# Reading a nanobody interface on a bacterial prolyl isomerase

The target was a bacterial peptidyl-prolyl cis-trans isomerase, or possibly one domain of it, an enzyme that helps peptide bonds preceding proline switch between cis and trans. The site combined aromatic and aliphatic side chains with a few charged ones, contributed by strands, helices and loops.

Target sequence: MAAAPTTEKLPSGVIVEHVTQGTGAQPAADDVVKVNYRGTLPNGTEFDSSAKHGGPATFPLNRVIPCWTQGVQKMKVGGKAKLTCPAATAYGERGVGPIPPNTDLTFEVELVGIVK

Starting nanobody (VHH): EVQLVESGGGLVQPGGSLRLSCAASGFTASDYDMSWVRQAPGKGLEWVSYISSGGDTTNYADSVKGRFTISRDNSKNTLYLQMNSLRAEDTASYYCARLSLLMPSGTVWGQGTLVTVSS

Numbering runs sequentially along each chain and follows no antibody scheme. No affinities or structures were measured here, so every pose and binding outcome is a prediction.

In the starting model, the binder's CDR3 supplied most of the contacts, with L102 sitting among the target's Y37, F59, I65, W68 and F107. CDR1 reached the target's K52, while CDR2 and framework residue W47 lay against the loop around its G97. Each variant was built on, and compared with, the best design so far, called the reference. Mutated positions always belong to the binder.

## CDR3 and the flanking loops

The first variant changed P to G at position 104, and predicted affinity fell. The proline had rested against the target's I65, whereas the glycine variant could not be docked with confidence. Glycine removes that packing surface and loosens the backbone, either of which may have unsettled CDR3.

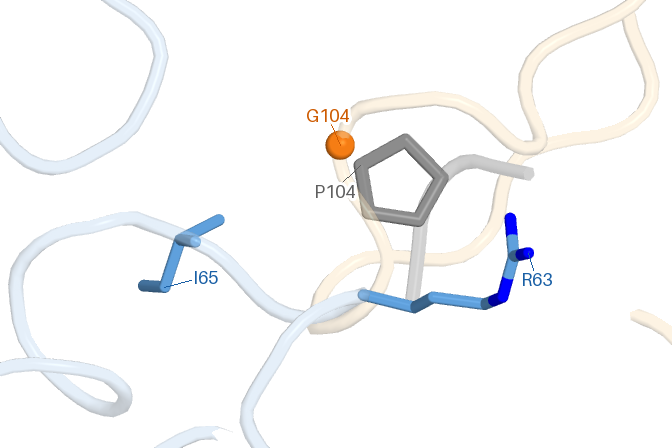
P to G at binder position 104 near the target's R63 and I65, with the old side chain in gray, the new one in orange and target residues in blue. Dashes in these pictures mark polar contacts in a single prediction; the text goes by what most predictions agree on, which may be fewer bonds.

With D to S at position 33, the nanobody was predicted to bind worse. This CDR1 aspartate had formed a salt bridge with the target's K52, though it also lay near the like-charged D48. The serine variant had no reliable pose, and losing the bridge plausibly cost more than relieving the repulsion gained.

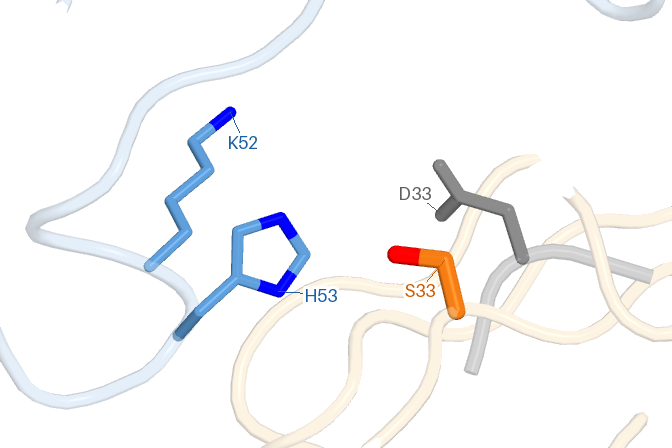
D to S at binder position 33, with the target's K52 and H53.

Next came N to L at position 59 together with L to N at position 102, and the modelled interaction got weaker. The binder's N59 had only grazed the target's G97, while L102 had occupied the aromatic pocket and shared a backbone hydrogen bond with the target's I65. No convincing placement emerged. A polar amide in that greasy pocket was the likelier culprit, but the mutations were not separated.

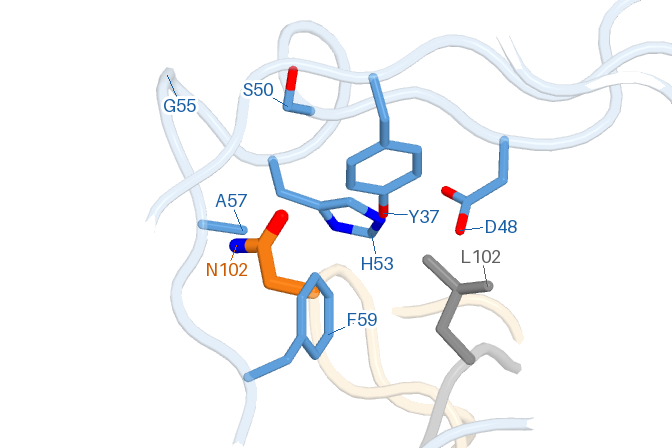
L to N at binder position 102, laid onto the earlier design's pose, with target residues including Y37, D48 and F59.

Changing M to N at position 103 was predicted to destabilize the complex. Methionine had stretched across the target's P60 and R63. Asparagine may have been too short to cover that surface, although the uncertain pose left this unconfirmed.

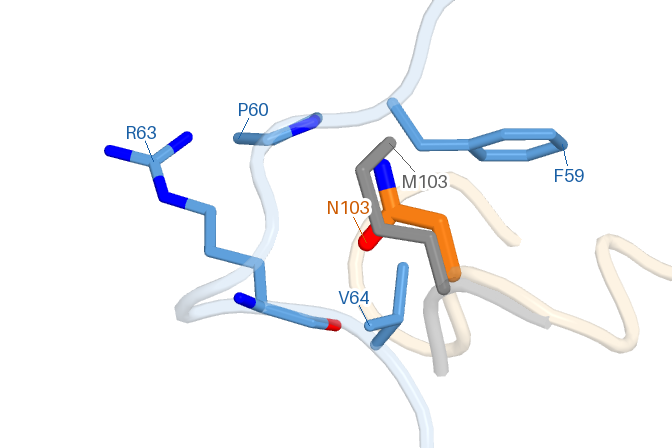
M to N at binder position 103, with the target's F59, P60, R63 and V64.

Predicted binding was weaker with P to F at position 104. The proline contact with the target's I65 gave way to a model with no dependable docking. Phenylalanine offers more hydrophobic surface, so the position seemed to need proline's compact shape or backbone restraint.

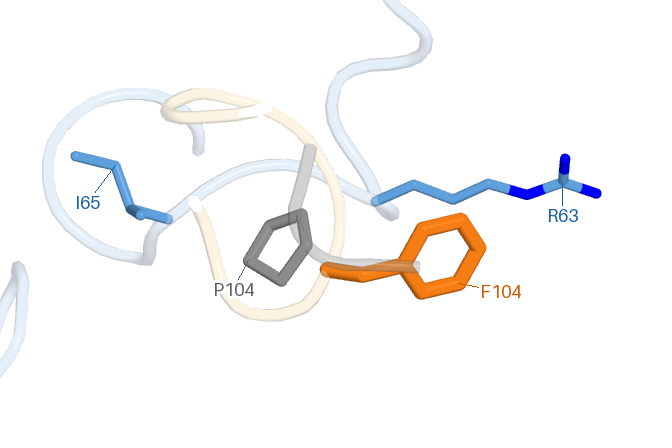
P to F at binder position 104, with the target's R63 and I65.

Pairing M to Q at position 103 with T to I at position 107 lowered predicted affinity. M103 had lain on the target's P60 and R63, and T107 had made no consistent contact. The variant's placement was unresolved, and neither mutation could be blamed individually.

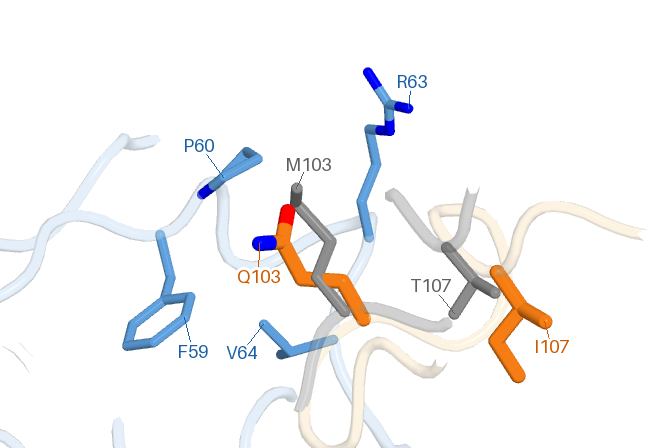
M to Q at binder position 103 and T to I at position 107, with the target's F59, P60, R63 and V64.

A variant with Y to F at position 50 and P to D at position 104 was predicted to bind worse. The binder's Y50 had covered the target's G97 and P98, and no trustworthy pose remained. Phenylalanine keeps the ring, whereas aspartate trades proline for a charge near the target's hydrophobic I65. That made position 104 the stronger suspect, without clearing position 50.

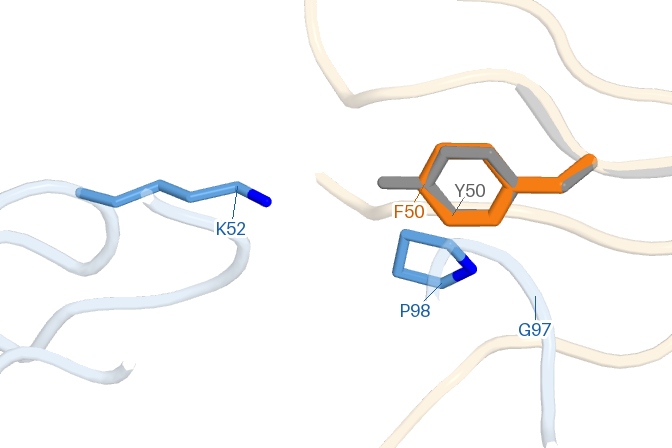
Y to F at binder position 50, laid onto the earlier design's pose, with the target's K52, G97 and P98.

## The aromatic pocket and its rim

L to F at position 102 weakened the modelled interaction. Leucine had fitted among the target's Y37, F59, I65, W68 and F107, but the phenylalanine variant found no well-defined pose. The pocket may have been too tight for a rigid ring.

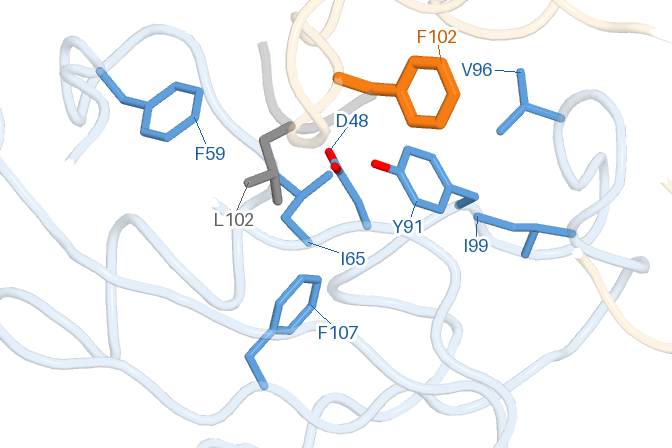
L to F at binder position 102, with target residues including F59, I65, Y91 and F107.

When D to R at position 31 was combined with L to I at position 102, predicted affinity rose. D31 had lacked a steady partner, whereas R31 leaned on the target's H53 and made a hydrogen bond to it involving the backbone. I102 kept the aromatic contacts and the backbone bond to the target's I65, but packed against V64 in place of I65.

Elsewhere, the binder's S53 gained contact with the target's K52, and binder D33 was no longer close to target D48. Any of these shifts could have helped. Both mutations were carried forward as the new reference.

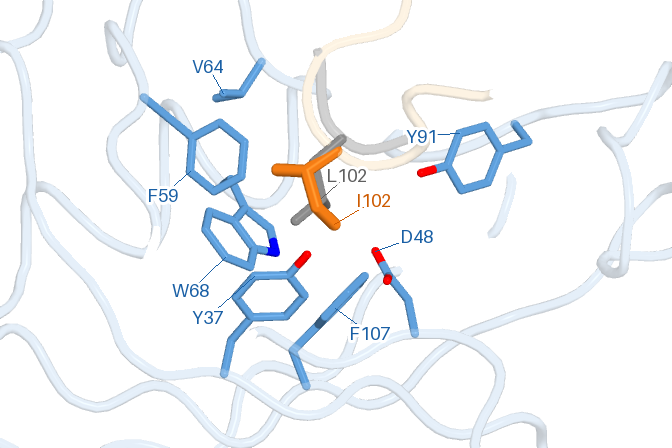
L to I at binder position 102, with target residues including Y37, F59, V64, W68 and F107.

Predicted binding was far weaker with S to P at position 53 and P to L at position 104. The binder's S53 and P104 had touched the target's K52 and I65 respectively, and the variant could not be placed reliably. Adding a proline to CDR2 while removing one from CDR3 could have distorted either loop.

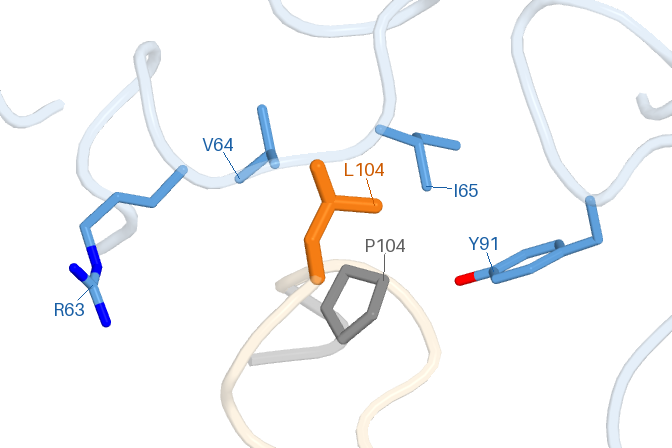
P to L at binder position 104, with the target's R63, V64, I65 and Y91.

S to N at position 53 plus M to Q at position 103 was predicted to stabilize the complex. The binder's N53 still met the target's K52, and Q103 lay across the target's F59, P60 and R63, as methionine had in the reference. The unchanged partners did not explain the gain. This variant became the reference, and it showed that glutamine could work at 103 in this background.

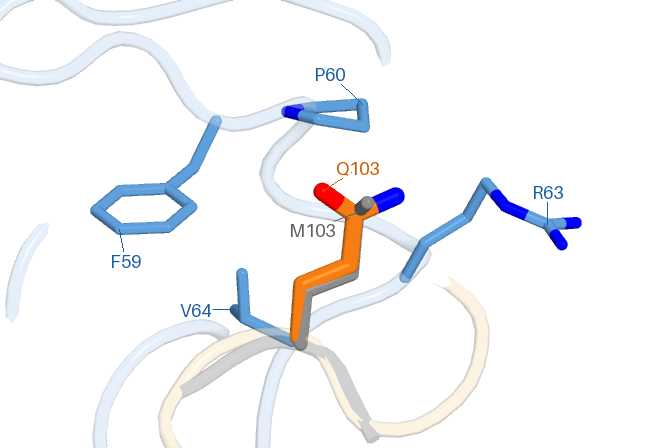
M to Q at binder position 103, with the target's F59, P60, R63 and V64.

Taking I back to L at position 102 made predicted binding weaker. Leucine retained the aromatic neighbours and the backbone bond, but its packing moved from the target's V64 back to I65. This single mutation isolated a preference for isoleucine, perhaps because branching nearer the backbone suited the pocket's shape.

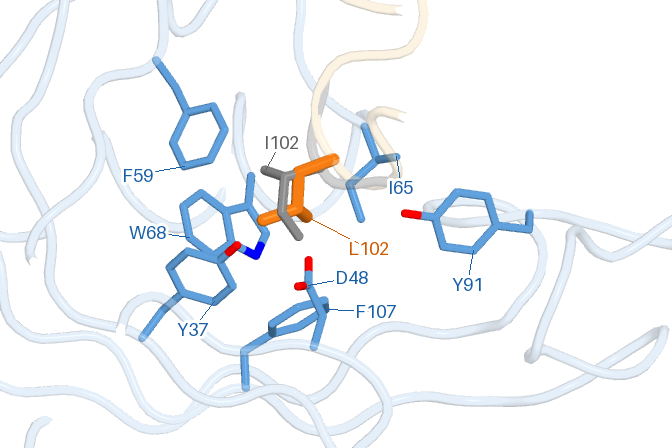
I to L at binder position 102, with target residues including Y37, F59, I65, W68 and F107.

Restoring Q to M at position 103 left predicted affinity about the same. Both long, unbranched side chains covered the target's F59, P60 and R63, so reach apparently mattered more than polarity. By inference, the earlier paired gain owed more to the binder's N53. The reference kept Q103.

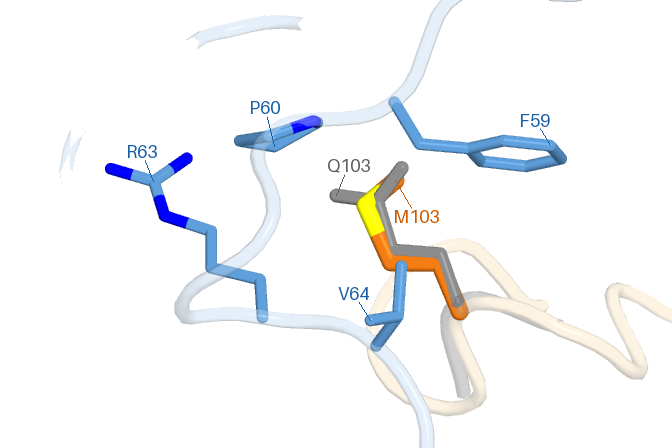
Q to M at binder position 103, with the target's F59, P60, R63 and V64.

## The surface between the target's F47 and P98

With R to K at position 31 and L to M at position 101, the modelled interaction got weaker. Lysine preserved the contacts with the target's H53 but lost one that arginine made with G54 in the reference. M101 kept leucine's partners on the target, F47, D48, V96 and P98, plus the backbone hydrogen bond to Y91, and also reached I99. The lost contact or methionine's flexibility might have been responsible, but neither mutation was tested alone.

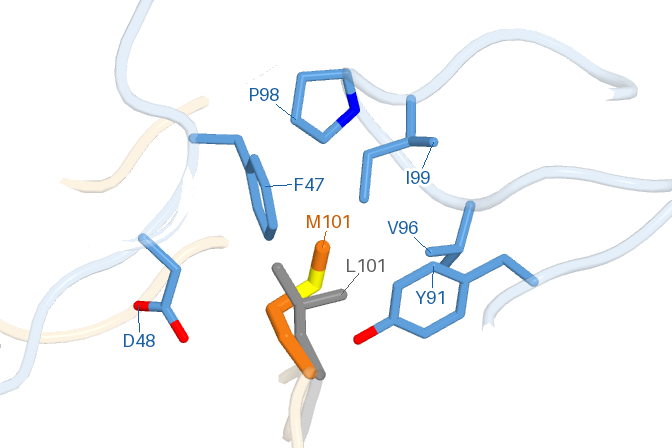
L to M at binder position 101, with the target's F47, D48, Y91, V96, P98 and I99.

Combining L to F at position 101 with Q to I at position 103 lowered predicted affinity. F101 added the target's I99 to leucine's contacts, and I103 added the target's V64 to glutamine's. Nothing was visibly lost, so the contacts did not account for the decline.

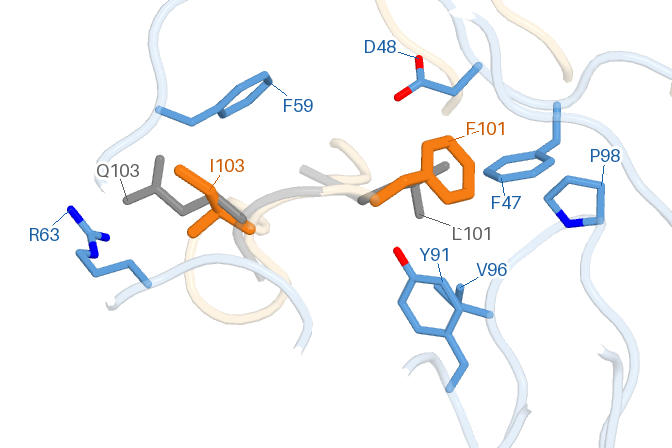
L to F at binder position 101 and Q to I at position 103, with target residues including F47, F59, R63, V96 and P98.

On its own, L to F at position 101 was predicted to bind better. The ring kept the target's F47, D48, V96 and P98 and the backbone bond to Y91 while extending to I99, probably filling this largely hydrophobic surface more fully. Reaching I99 was no guarantee, since the M101 variant had done so too. The comparison also pinned the preceding loss on I103, whose branched shape may have fitted poorly. F101 was kept.

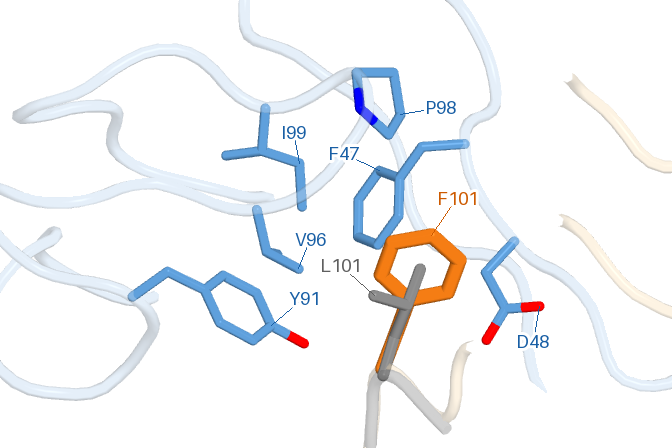
L to F at binder position 101, with the target's F47, D48, Y91, V96, P98 and I99.

## What this target wanted

That variant was the best overall, with a confidently modelled interface and much stronger predicted binding than the start. It carried D to R at position 31, S to N at 53, L to F at 101, L to I at 102 and M to Q at 103.

Final nanobody: EVQLVESGGGLVQPGGSLRLSCAASGFTASRYDMSWVRQAPGKGLEWVSYISNGGDTTNYADSVKGRFTISRDNSKNTLYLQMNSLRAEDTASYYCARLSFIQPSGTVWGQGTLVTVSS

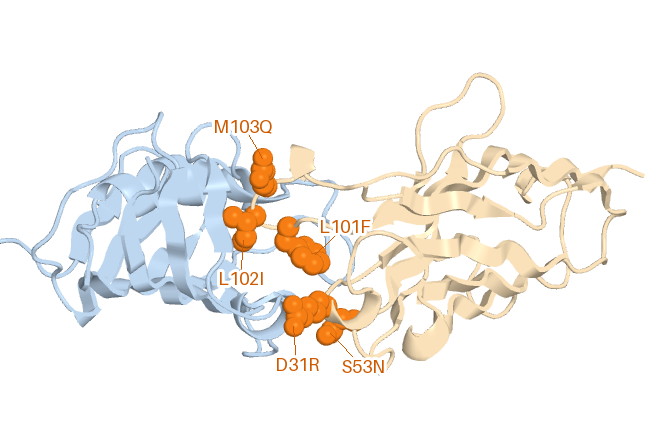
The whole final complex, with the target in pale blue, the binder in pale orange and side chains that differ from the start as orange spheres.

The predictions favored an interface carried by the binder's CDR3: phenylalanine at 101, isoleucine in the aromatic pocket at 102, a long unbranched glutamine or methionine at 103, and proline at 104. Around that core, they favored binder D33 for its salt bridge to the target's K52 and, less directly, binder N53 beside that lysine and R31 against the target's H53. The binder's Y50 on the target's G97 and P98, and its S105 hydrogen-bonded to the target's R63, persisted without being tested individually.

The choices the predictions disfavored were an aromatic ring or probably a polar group at 102, a short or β-branched residue at 103, loss of the charge at 33, and every tested replacement of P104. Extra contacts alone did not ensure stronger predicted binding, and side-chain shape appeared to matter as much as hydrophobicity.